A phenylalanine on a helix of the target, a nuclear transport factor 2 family protein from the Bacteroidota/Chlorobiota group, lay where the starting nanobody's CDR loops converged. All structures and binding outcomes described here were predicted by computation, and none came from an experiment.

Target sequence: MQIDNLKIAQQYYEGWETSNKELLNVSPELKFTSPDGNFSGAKDFFDQCWQFSGVKFQNKIFLSGGENVCVKYNFPLPDGTAKPMVEWLTVKEGTITEIQVFYDKN

Starting nanobody sequence: QVQLQESGGGLVQAGGSLRLSCTVSGRSLRFSVLGWFRQAAGKGREFVAAMIVFLDKTYHTDSVKGRFTISKDSAKNTMYLQMNSLKPEDTAVYYCAHLKYSDDLPDEEIALNWGQGTQVTVSS

The predicted pose of the binder on its target:
Amino acid sequence: MQIDNLKIAQQYYEGWETSNKELLNVSPELKFTSPDGNFSGAKDFFDQCWQFSGVKFQNKIFLSGGENVCVKYNFPLPDGTAKPMVEWLTVKEGTITEIQVFYDKN
Amino acid sequence: QVQLQESGGGLVQAGGSLRLSCTVSGRSLRFSVLGWFRQAAGKGREFVAAMIVFLDKTYHTDSVKGRFTISKDSAKNTMYLQMNSLKPEDTAVYYCAHLKYSDDLPDEEIALNWGQGTQVTVSS
């Protein structure tokens, strides 16, 4: 049975967009890094970030290879603009174990 | 859990300035959406300004454009509202709020937590 890492990543973003935590297949020991801070563990990640659930990521583009899925998208903002972001997901045995987020704060 | 405490309200003459503070406890500002609302006597709460903290992205209602500035001090876990060129129409109780993210301008329905409010009175 083969695990489709692209599908795992696609379901992760669907989970955000539909406010459905069950679709976010993240490790309890998730490592999360970003320009504004890092989290260790899924509990801390959800405590800090789940307030953004329901977001509709714009123009998602996925590139996958091996354990890695890279996703670029535009994050919508209330003034009608959007912020380009890139996320690097590491998927091991069907579970996202690491997320690294990239964006320019300017 | 999450608590918001406003301070800095008071009486000021038209054309004057005040700076409101909102100190947050129970969570870091960093991955928060924080905002200011105000409520004039006999009216509902209306949106004033907000910040998506991790992006340093701010936005405000048209009536305060150019006069009010929202900012933060992450070391103090505090958000500020600098209010300049105050008008009698700005008289209200000002509330700090922790907000759910929205891609539209905020309204009170997306507030997760409210402060107790601070009175701002602008005399003519």
């Amino acid at each position: 049975m083969q695990i489709d890492n692209l599908k795992i990543a696609q379901q992760y973003y669907e989970g955000w967009e539909t406010s459905n935590k069950e679709l976010l297949n993240v490790s309890p020991e998730l490592k999360f890094t970003s320009p504004d801070g890092n989290f260790s563990g899924a509990k801390d990640f959800f405590d800090q970030c789940w307030q953004f659930s329901g977001v509709k990521f714009q123009n998602k583009i996925f590139l996958s290879g091996g354990e890695n899925v890279c996703v670029k998208y535009n994050f919508p903002l209330p003034d009608g603009t959007a912020k380009p972001m890139v996320e690097w997901l590491t998927v091991k045995e069907g579970t996202i174990t690491e997320i690294q987020v990239f964006y320019d704060k300017n | 859990q999450v608590q918001l405490q406003e301070s800095g309200g008071g009486l000021v003459q038209a054309g004057g300035s005040l700076r409101l503070s909102c100190t947050v406890s129970g969570r870091s500002l960093r991955f928060s959406v924080l905002g200011w609302f105000r409520q004039a006597a006999g009216k509902g709460r209306e949106f004033v300004a907000a910040m998506i903290v991790f992006l340093d992205k701010t936005y405000h209602t048209d009536s305060v454009k150019g006069r009010f500035t929202i900012s933060k001090d992450s070391a103090k876990n505090t958000m500020y509202l600098q209010m300049n060129s105050l008008k009698p129409e700005d008289t209200a109780v000002y509330y700090c709020a922790h907000l759910k993210y929205s891609d539209d301008l905020p309204d009170e329905e997306i507030a997760l937590n409210w402060g107790q409010g601070t009175q701002v009175t602008v005399s003519s």

Residues were numbered sequentially along each chain, without an antibody scheme. The phenylalanine, target Phe52, contacted binder Val33, Phe54 and Tyr101. The site also included target Gln48 and Gln51, the region around Asp36, and a stretch from Phe75 to Asp79. Each mutant was built on and compared with the baseline, the best design up to that point.

## Mutant 1: D103L

With D103L, the binder was predicted to engage the target more readily. In CDR3, Asp103 had rested against target Pro76, whereas leucine also reached Val55, Leu77 and Pro78. Binder Ile52 and Tyr101 gained contact with target Pro78 too. This nonpolar patch probably suited a hydrocarbon side chain better than a carboxylate. The mutation was carried forward.

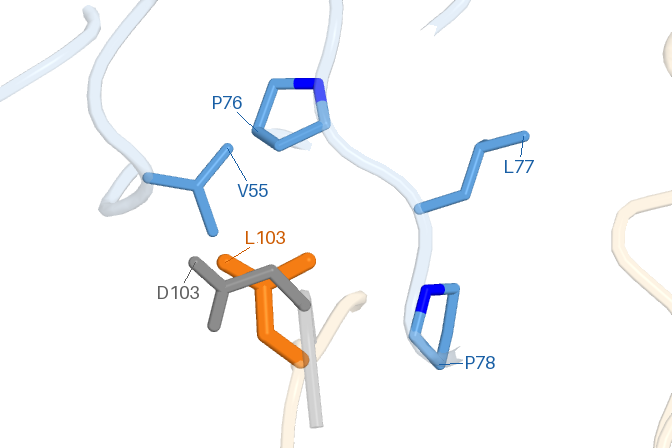
D103L, with the old side chain in gray, the new one in orange, and target Val55, Pro76, Leu77 and Pro78 in blue. In every panel, a dashed line is a polar contact in that particular model; the text follows the consensus of the predictions, so the two can differ.

## Mutant 2: Y101W

Predicted binding deteriorated sharply from the baseline with Y101W. Tyr101 in CDR3 had lain against target Phe52, Val55, Phe75 and Pro78, with a main-chain hydrogen bond to Gln51. Tryptophan preserved these but lost tyrosine's hydrogen bond to the target Pro76 backbone, and binder Leu103 parted from target Val55. The missing hydroxyl, the bulkier ring or both may have been responsible.

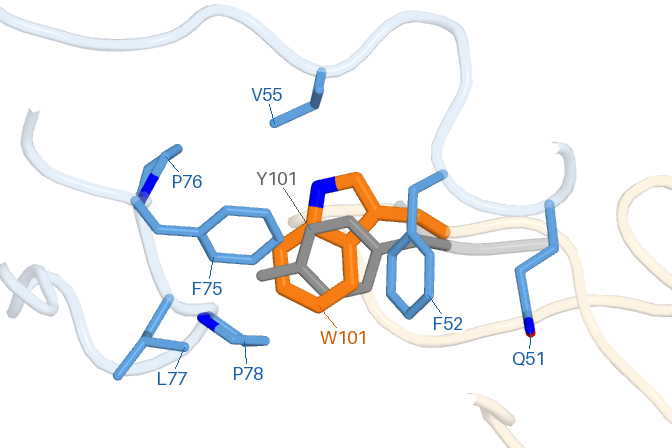
Y101W among target Gln51, Phe52, Val55, Phe75 and Pro76.

## Mutant 3: V33A

Computed binding worsened with V33A. Val33 in CDR1 had packed against target Phe52; alanine lost that contact and made a backbone hydrogen bond to target Gln51. A methyl group was presumably too short to cover the aromatic ring, and the new bond apparently did not compensate.

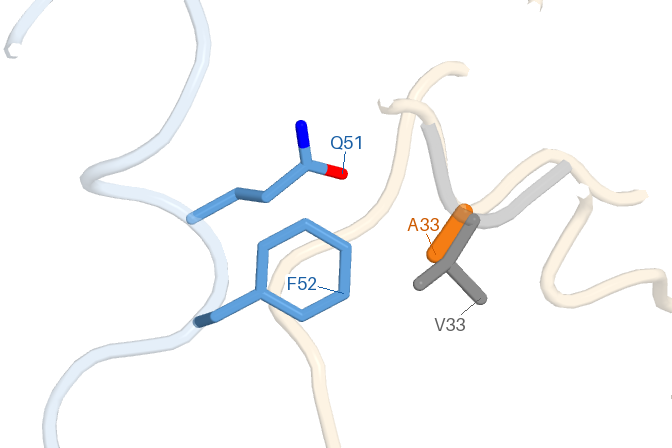
V33A beside target Gln51 and Phe52.

## Mutant 4: F31L, F54I, L103R

Against the baseline, F31L, F54I and L103R were predicted to make a far poorer binder. Phe31 in CDR1 had covered target Asp36, Gly37 and Phe39, and Phe54 in CDR2 had met target Asp36, Phe52, Met85 and Tyr103. The mutant could not be placed reliably. Losing these rings or bringing charge to the nonpolar patch under binder Leu103 could each have hurt, but the effects were not separable.

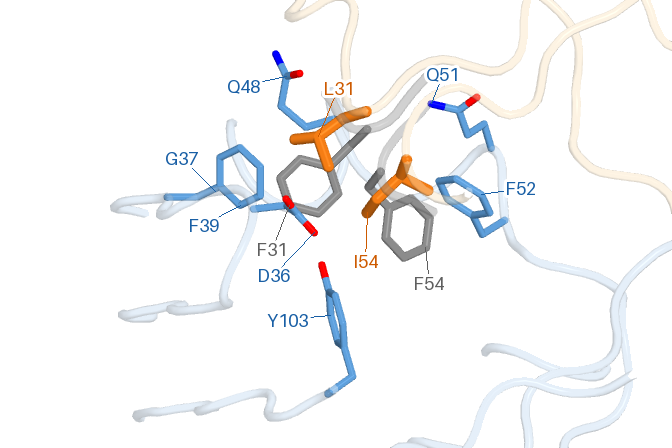
F31L and F54I with target Asp36, Gly37, Phe39, Phe52 and Tyr103.

## Mutant 5: Y59R, S102F, L112I

With Y59R, S102F and L112I in place, the binder was expected to bind much worse. Tyr59 in CDR2 had leaned on target Pro78, while CDR3 residues Ser102 and Leu112 had only grazed target Pro78 and Gln51, respectively. No dependable model of the complex emerged, so the contacts could not identify the cause.

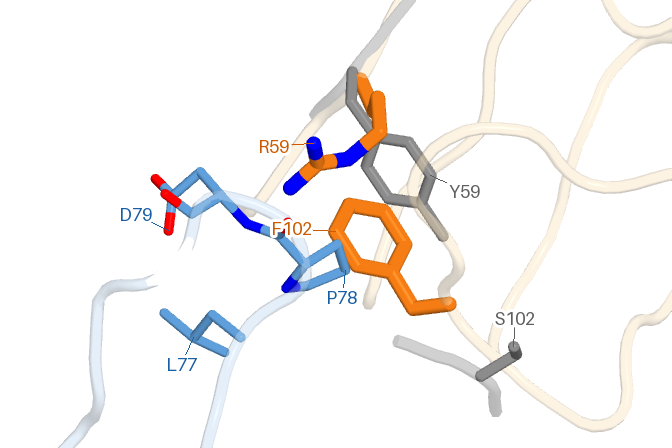
S102F and Y59R, laid onto the earlier design's pose, with target Leu77, Pro78 and Asp79.

## Mutant 6: V33I, L55M, Y101V

The mutant combining V33I, L55M and Y101V was modelled to bind far more weakly. Binder Val33 had contacted target Phe52, and Leu55 in CDR2 had contacted target Lys83; the new arrangement was uncertain. Valine could supply neither the ring nor the hydroxyl of binder Tyr101, a plausible cause that this combination did not isolate.

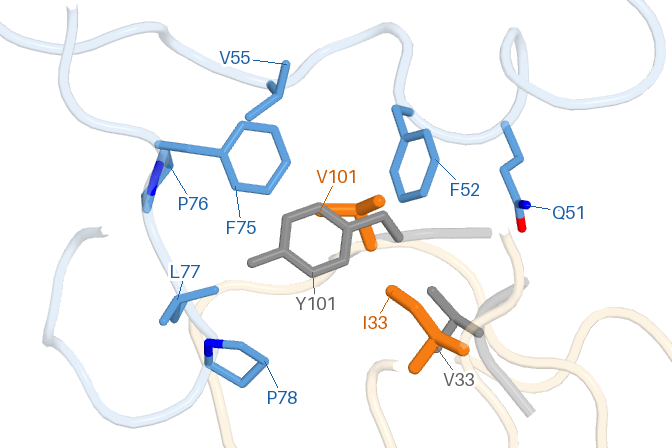
Y101V and V33I near target Phe52, Val55, Phe75 and Pro76.

## Mutant 7: F54H

Carrying F54H, the binder was predicted to bind about as before. Histidine retained this CDR2 position's contacts with target Asp36 and Phe52 but gave up Met85 and Tyr103. A smaller, more polar ring thus seemed adequate, although it offered no advantage and was not adopted.

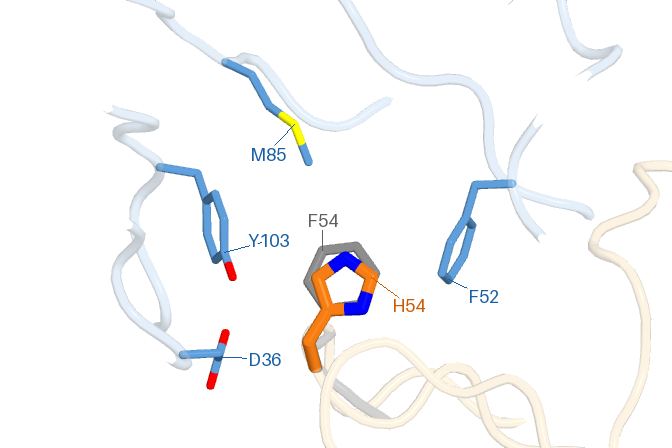
F54H with target Asp36, Phe52, Met85 and Tyr103.

## Mutant 8: H98S

Computed binding held roughly steady against the baseline with H98S. His98 in CDR3 had only brushed target Gln51 in the baseline, and serine made no persistent contact. Binder Arg27 exchanged a hydrogen bond to the target Asp47 backbone for one to Gln48. The histidine appeared to contribute little, but it stayed in the baseline.

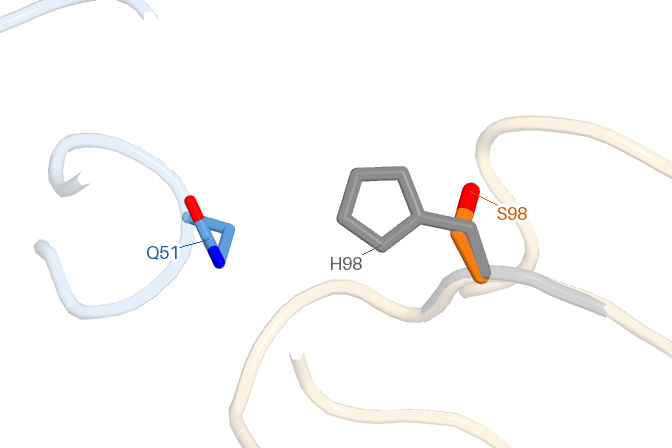
H98S and target Gln51.

## Mutant 9: F54E

Predicted binding worsened greatly with F54E. Glutamate hydrogen-bonded to target Tyr103 but lost the phenylalanine's packing against target Phe52 and Met85, and it placed a negative charge near target Asp36. Binder Phe31, Tyr101 and Leu103 also lost some packing. Since histidine had been tolerated without reaching Met85, charge repulsion and the loss of Phe52 contact were the likelier causes.

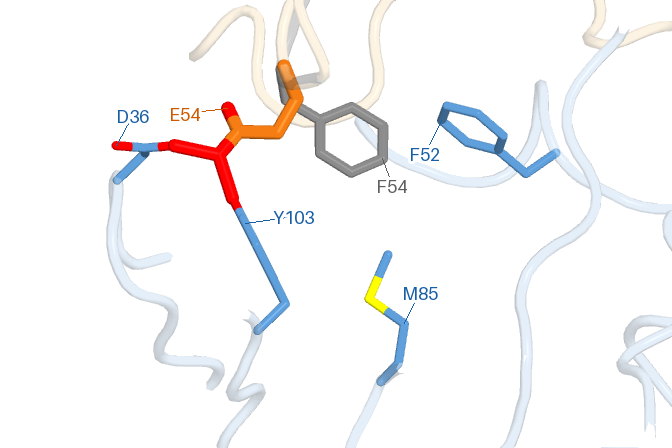
F54E beside target Asp36, Phe52, Met85 and Tyr103.

## Mutant 10: V33T

Relative to the baseline, V33T was predicted to give a poorer binder. Like alanine, threonine made a backbone hydrogen bond to target Gln51 and no longer packed against Phe52. Binder Tyr101 and Leu103 lost target Pro78 and Val55, respectively. Because threonine resembles valine in shape but bears a hydroxyl, the result suggested that nonpolar character mattered as well as size.

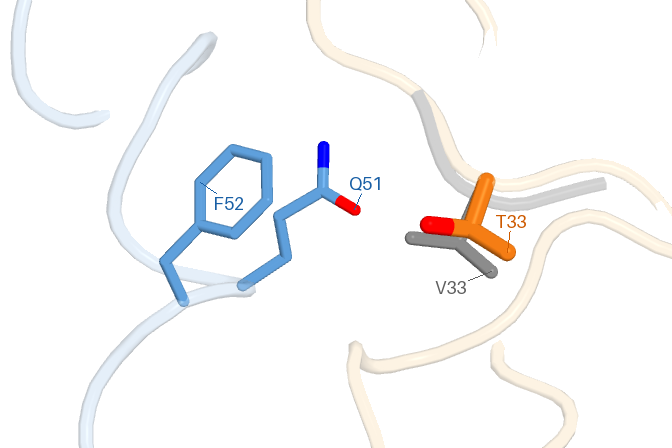
V33T with target Gln51 and Phe52.

## Mutant 11: R30K, S32A, I110N

With R30K, S32A and I110N together, the binder was expected to bind better. In CDR1, Arg30 had packed against target Asp36 and hydrogen-bonded to its backbone, whereas lysine scarcely reached it. Binder position 32 still only skimmed target Gln51, and position 110 in CDR3 had no stable contact before or after. Binder Arg27 switched hydrogen bonds as it had with H98S. The contacts did not explain the gain, and all three mutations entered the baseline.

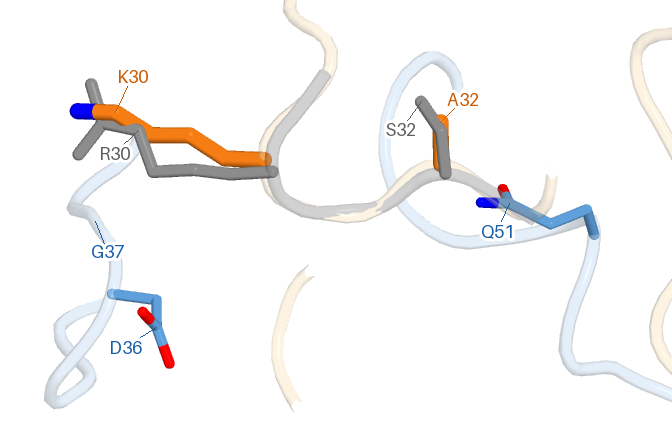
R30K and S32A near target Asp36, Gly37 and Gln51.

## Mutant 12: K100D

The K100D mutant was computed to bind more weakly. Lys100 in CDR3 had hydrogen-bonded to both the backbone and side chain of target Ser53, while aspartate merely grazed Gln51. Binder Leu55 and Leu103 also lost target Phe75 and Val55, respectively. Aspartate lacked lysine's reach and its hydrogen-donating amine, which probably accounted for the decline.

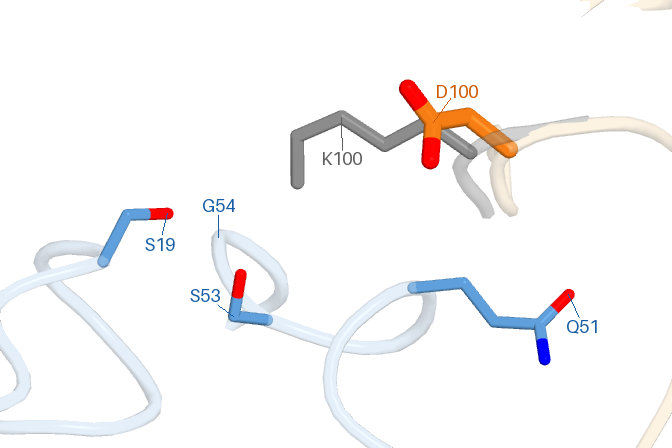
K100D with target Ser19, Gln51, Ser53 and Gly54.

## Mutant 13: Y101R

With Y101R, the binder was predicted to engage the target far less readily. Tyrosine had joined nonpolar packing around target Phe52 and Phe75 to a hydrogen bond with the Pro76 backbone. No trustworthy placement was found for the mutant, but a flexible, charged side chain was presumably a poor match for that surface.

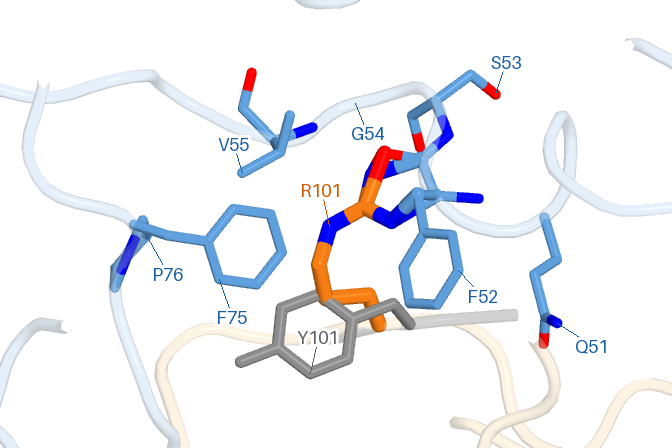
Y101R with target Gln51, Phe52, Val55, Phe75 and Pro76.

## Mutant 14: R27K, Y59N, L99M

Under R27K, Y59N and L99M, modelled binding deteriorated from the baseline. Lys27 in CDR1 kept arginine's hydrogen bonds to target Gln51 and the Gln48 backbone but lost its packing and side-chain bond with Gln48. Binder Asn59 lost tyrosine's contact with target Pro78, and Met99 in CDR3 remained marginal near target Gln51. Contacts elsewhere were both gained and lost. Shortening binder residue 27 or 59 may have mattered, but neither was changed alone.

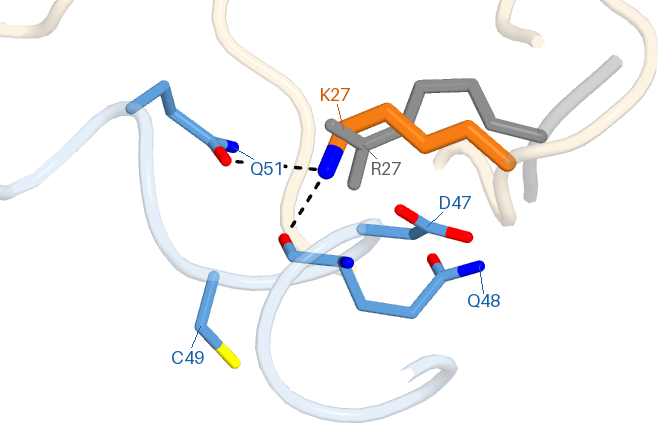
R27K beside target Asp47, Gln48, Cys49 and Gln51.

## Mutant 15: I52G, L103G, L112A

With I52G, L103G and L112A, predicted binding worsened markedly. Ile52 in CDR2 had rested on target Phe52 and Pro78, and binder Leu103 on target Val55, Pro76 and Leu77. The glycines kept only glancing contacts, and binder position 112 lost its faint contact with target Gln51. Reduced nonpolar packing and greater loop flexibility were plausible joint causes.

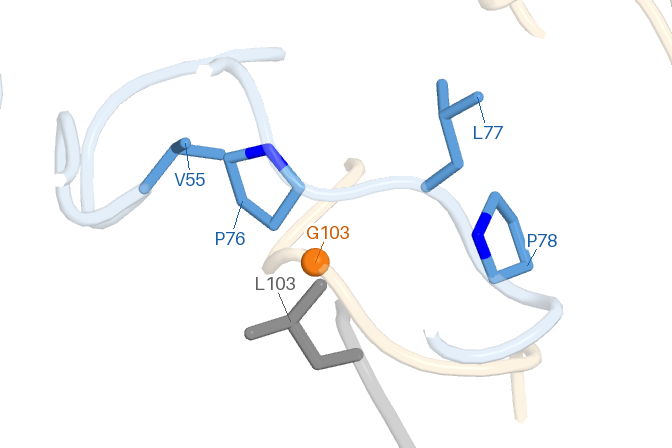
L103G with target Val55, Pro76, Leu77 and Pro78.

## Mutant 16: V33M

Against the baseline, V33M was predicted to leave a poorer binder. Methionine lost valine's packing against target Phe52 and only brushed Gln51. Binder Lys100 gained contact with target Gln51, while binder Leu55 left target Phe75. Taken with alanine and threonine, this suggested that the position needed valine's compact, branched shape along with its hydrophobicity.

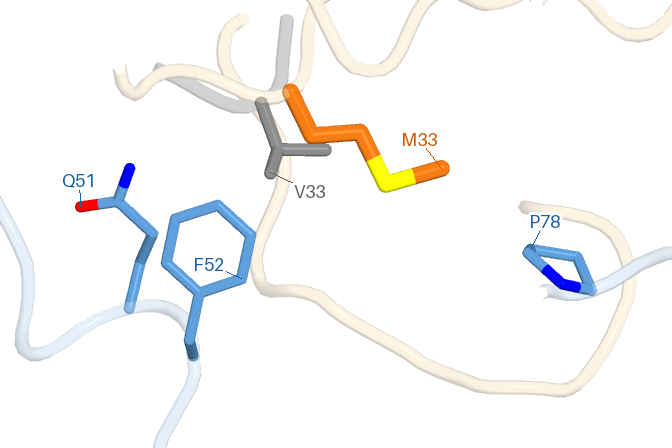
V33M near target Gln51, Phe52 and Pro78.

## Mutant 17: P106S

With P106S in place, the binder was expected to bind better. Neither proline nor serine at this CDR3 position contacted the target consistently. Binder Leu105, however, came to rest on target Pro78, while binder Leu103 lost target Val55. Releasing proline's backbone constraint may have let the loop settle differently, although the contacts did not establish this. The mutation was retained.

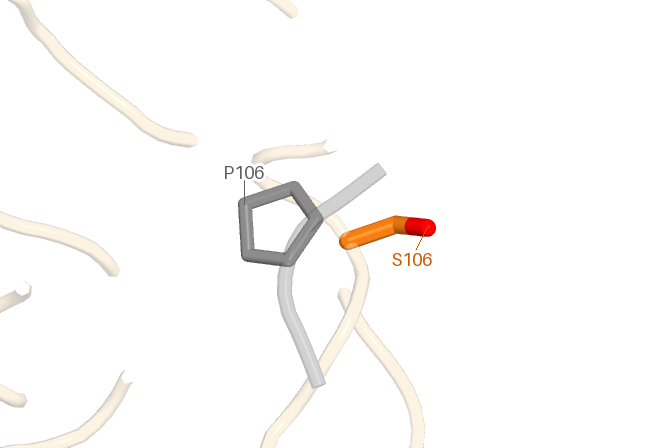
P106S, with no target residue close enough to be drawn.

## Mutant 18: L103D, S106K, N110V

The mutant bearing L103D, S106K and N110V was computed to bind much more weakly. Binder Leu103 had packed against target Pro76 and Leu77, whereas aspartate only skimmed Pro78. Binder positions 106 and 110 had no lasting target contact in either design. The loss agreed with the earlier benefit of D103L, although the accompanying mutations could also have contributed.

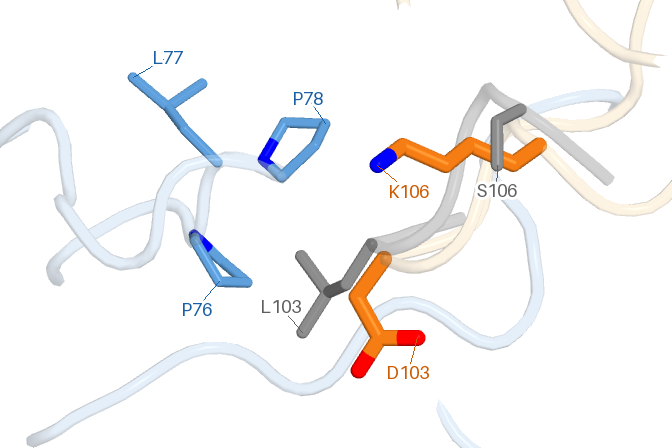
L103D and S106K with target Pro76, Leu77 and Pro78.

## Final design and preferences of the site

Mutant 17 was the best design overall. It carried R30K, S32A, D103L, P106S and I110N, had a confidently modelled interface, and was predicted to bind far better than the starting nanobody.

Final sequence: QVQLQESGGGLVQAGGSLRLSCTVSGRSLKFAVLGWFRQAAGKGREFVAAMIVFLDKTYHTDSVKGRFTISKDSAKNTMYLQMNSLKPEDTAVYYCAHLKYSLDLSDEENALNWGQGTQVTVSS

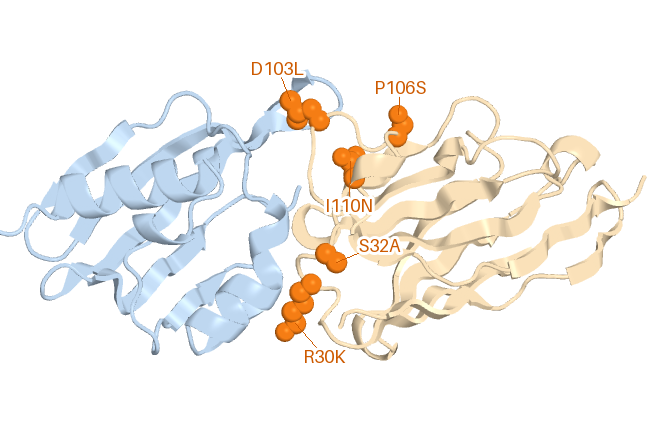
The final complex, with the target in pale blue, the binder in pale orange and side chains differing from the start as orange spheres.

The predictions favored nonpolar cover over target Phe52 and the Phe75 to Pro78 stretch. At binder position 101 they favored tyrosine, which both packed and hydrogen-bonded to the target Pro76 backbone, over tryptophan or arginine. They preferred valine at 33 to smaller, polar or longer side chains, leucine at 103 to aspartate, and a ring at 54, either phenylalanine or histidine. Binder Phe31, Ile52, Leu55, Tyr59 and Leu105 supplied further packing, although none was tested alone.

Among polar contacts, the predictions favored long hydrogen-bond donors: binder Lys100 toward target Ser53 and, less certainly, binder Arg27 toward target Gln48. They disfavored acidic side chains at binder positions 54, 100 and 103, which faced target Asp36, Ser53 and a nonpolar patch, respectively, and they consistently disfavored mutants whose new side chain gave up packing against target Phe52.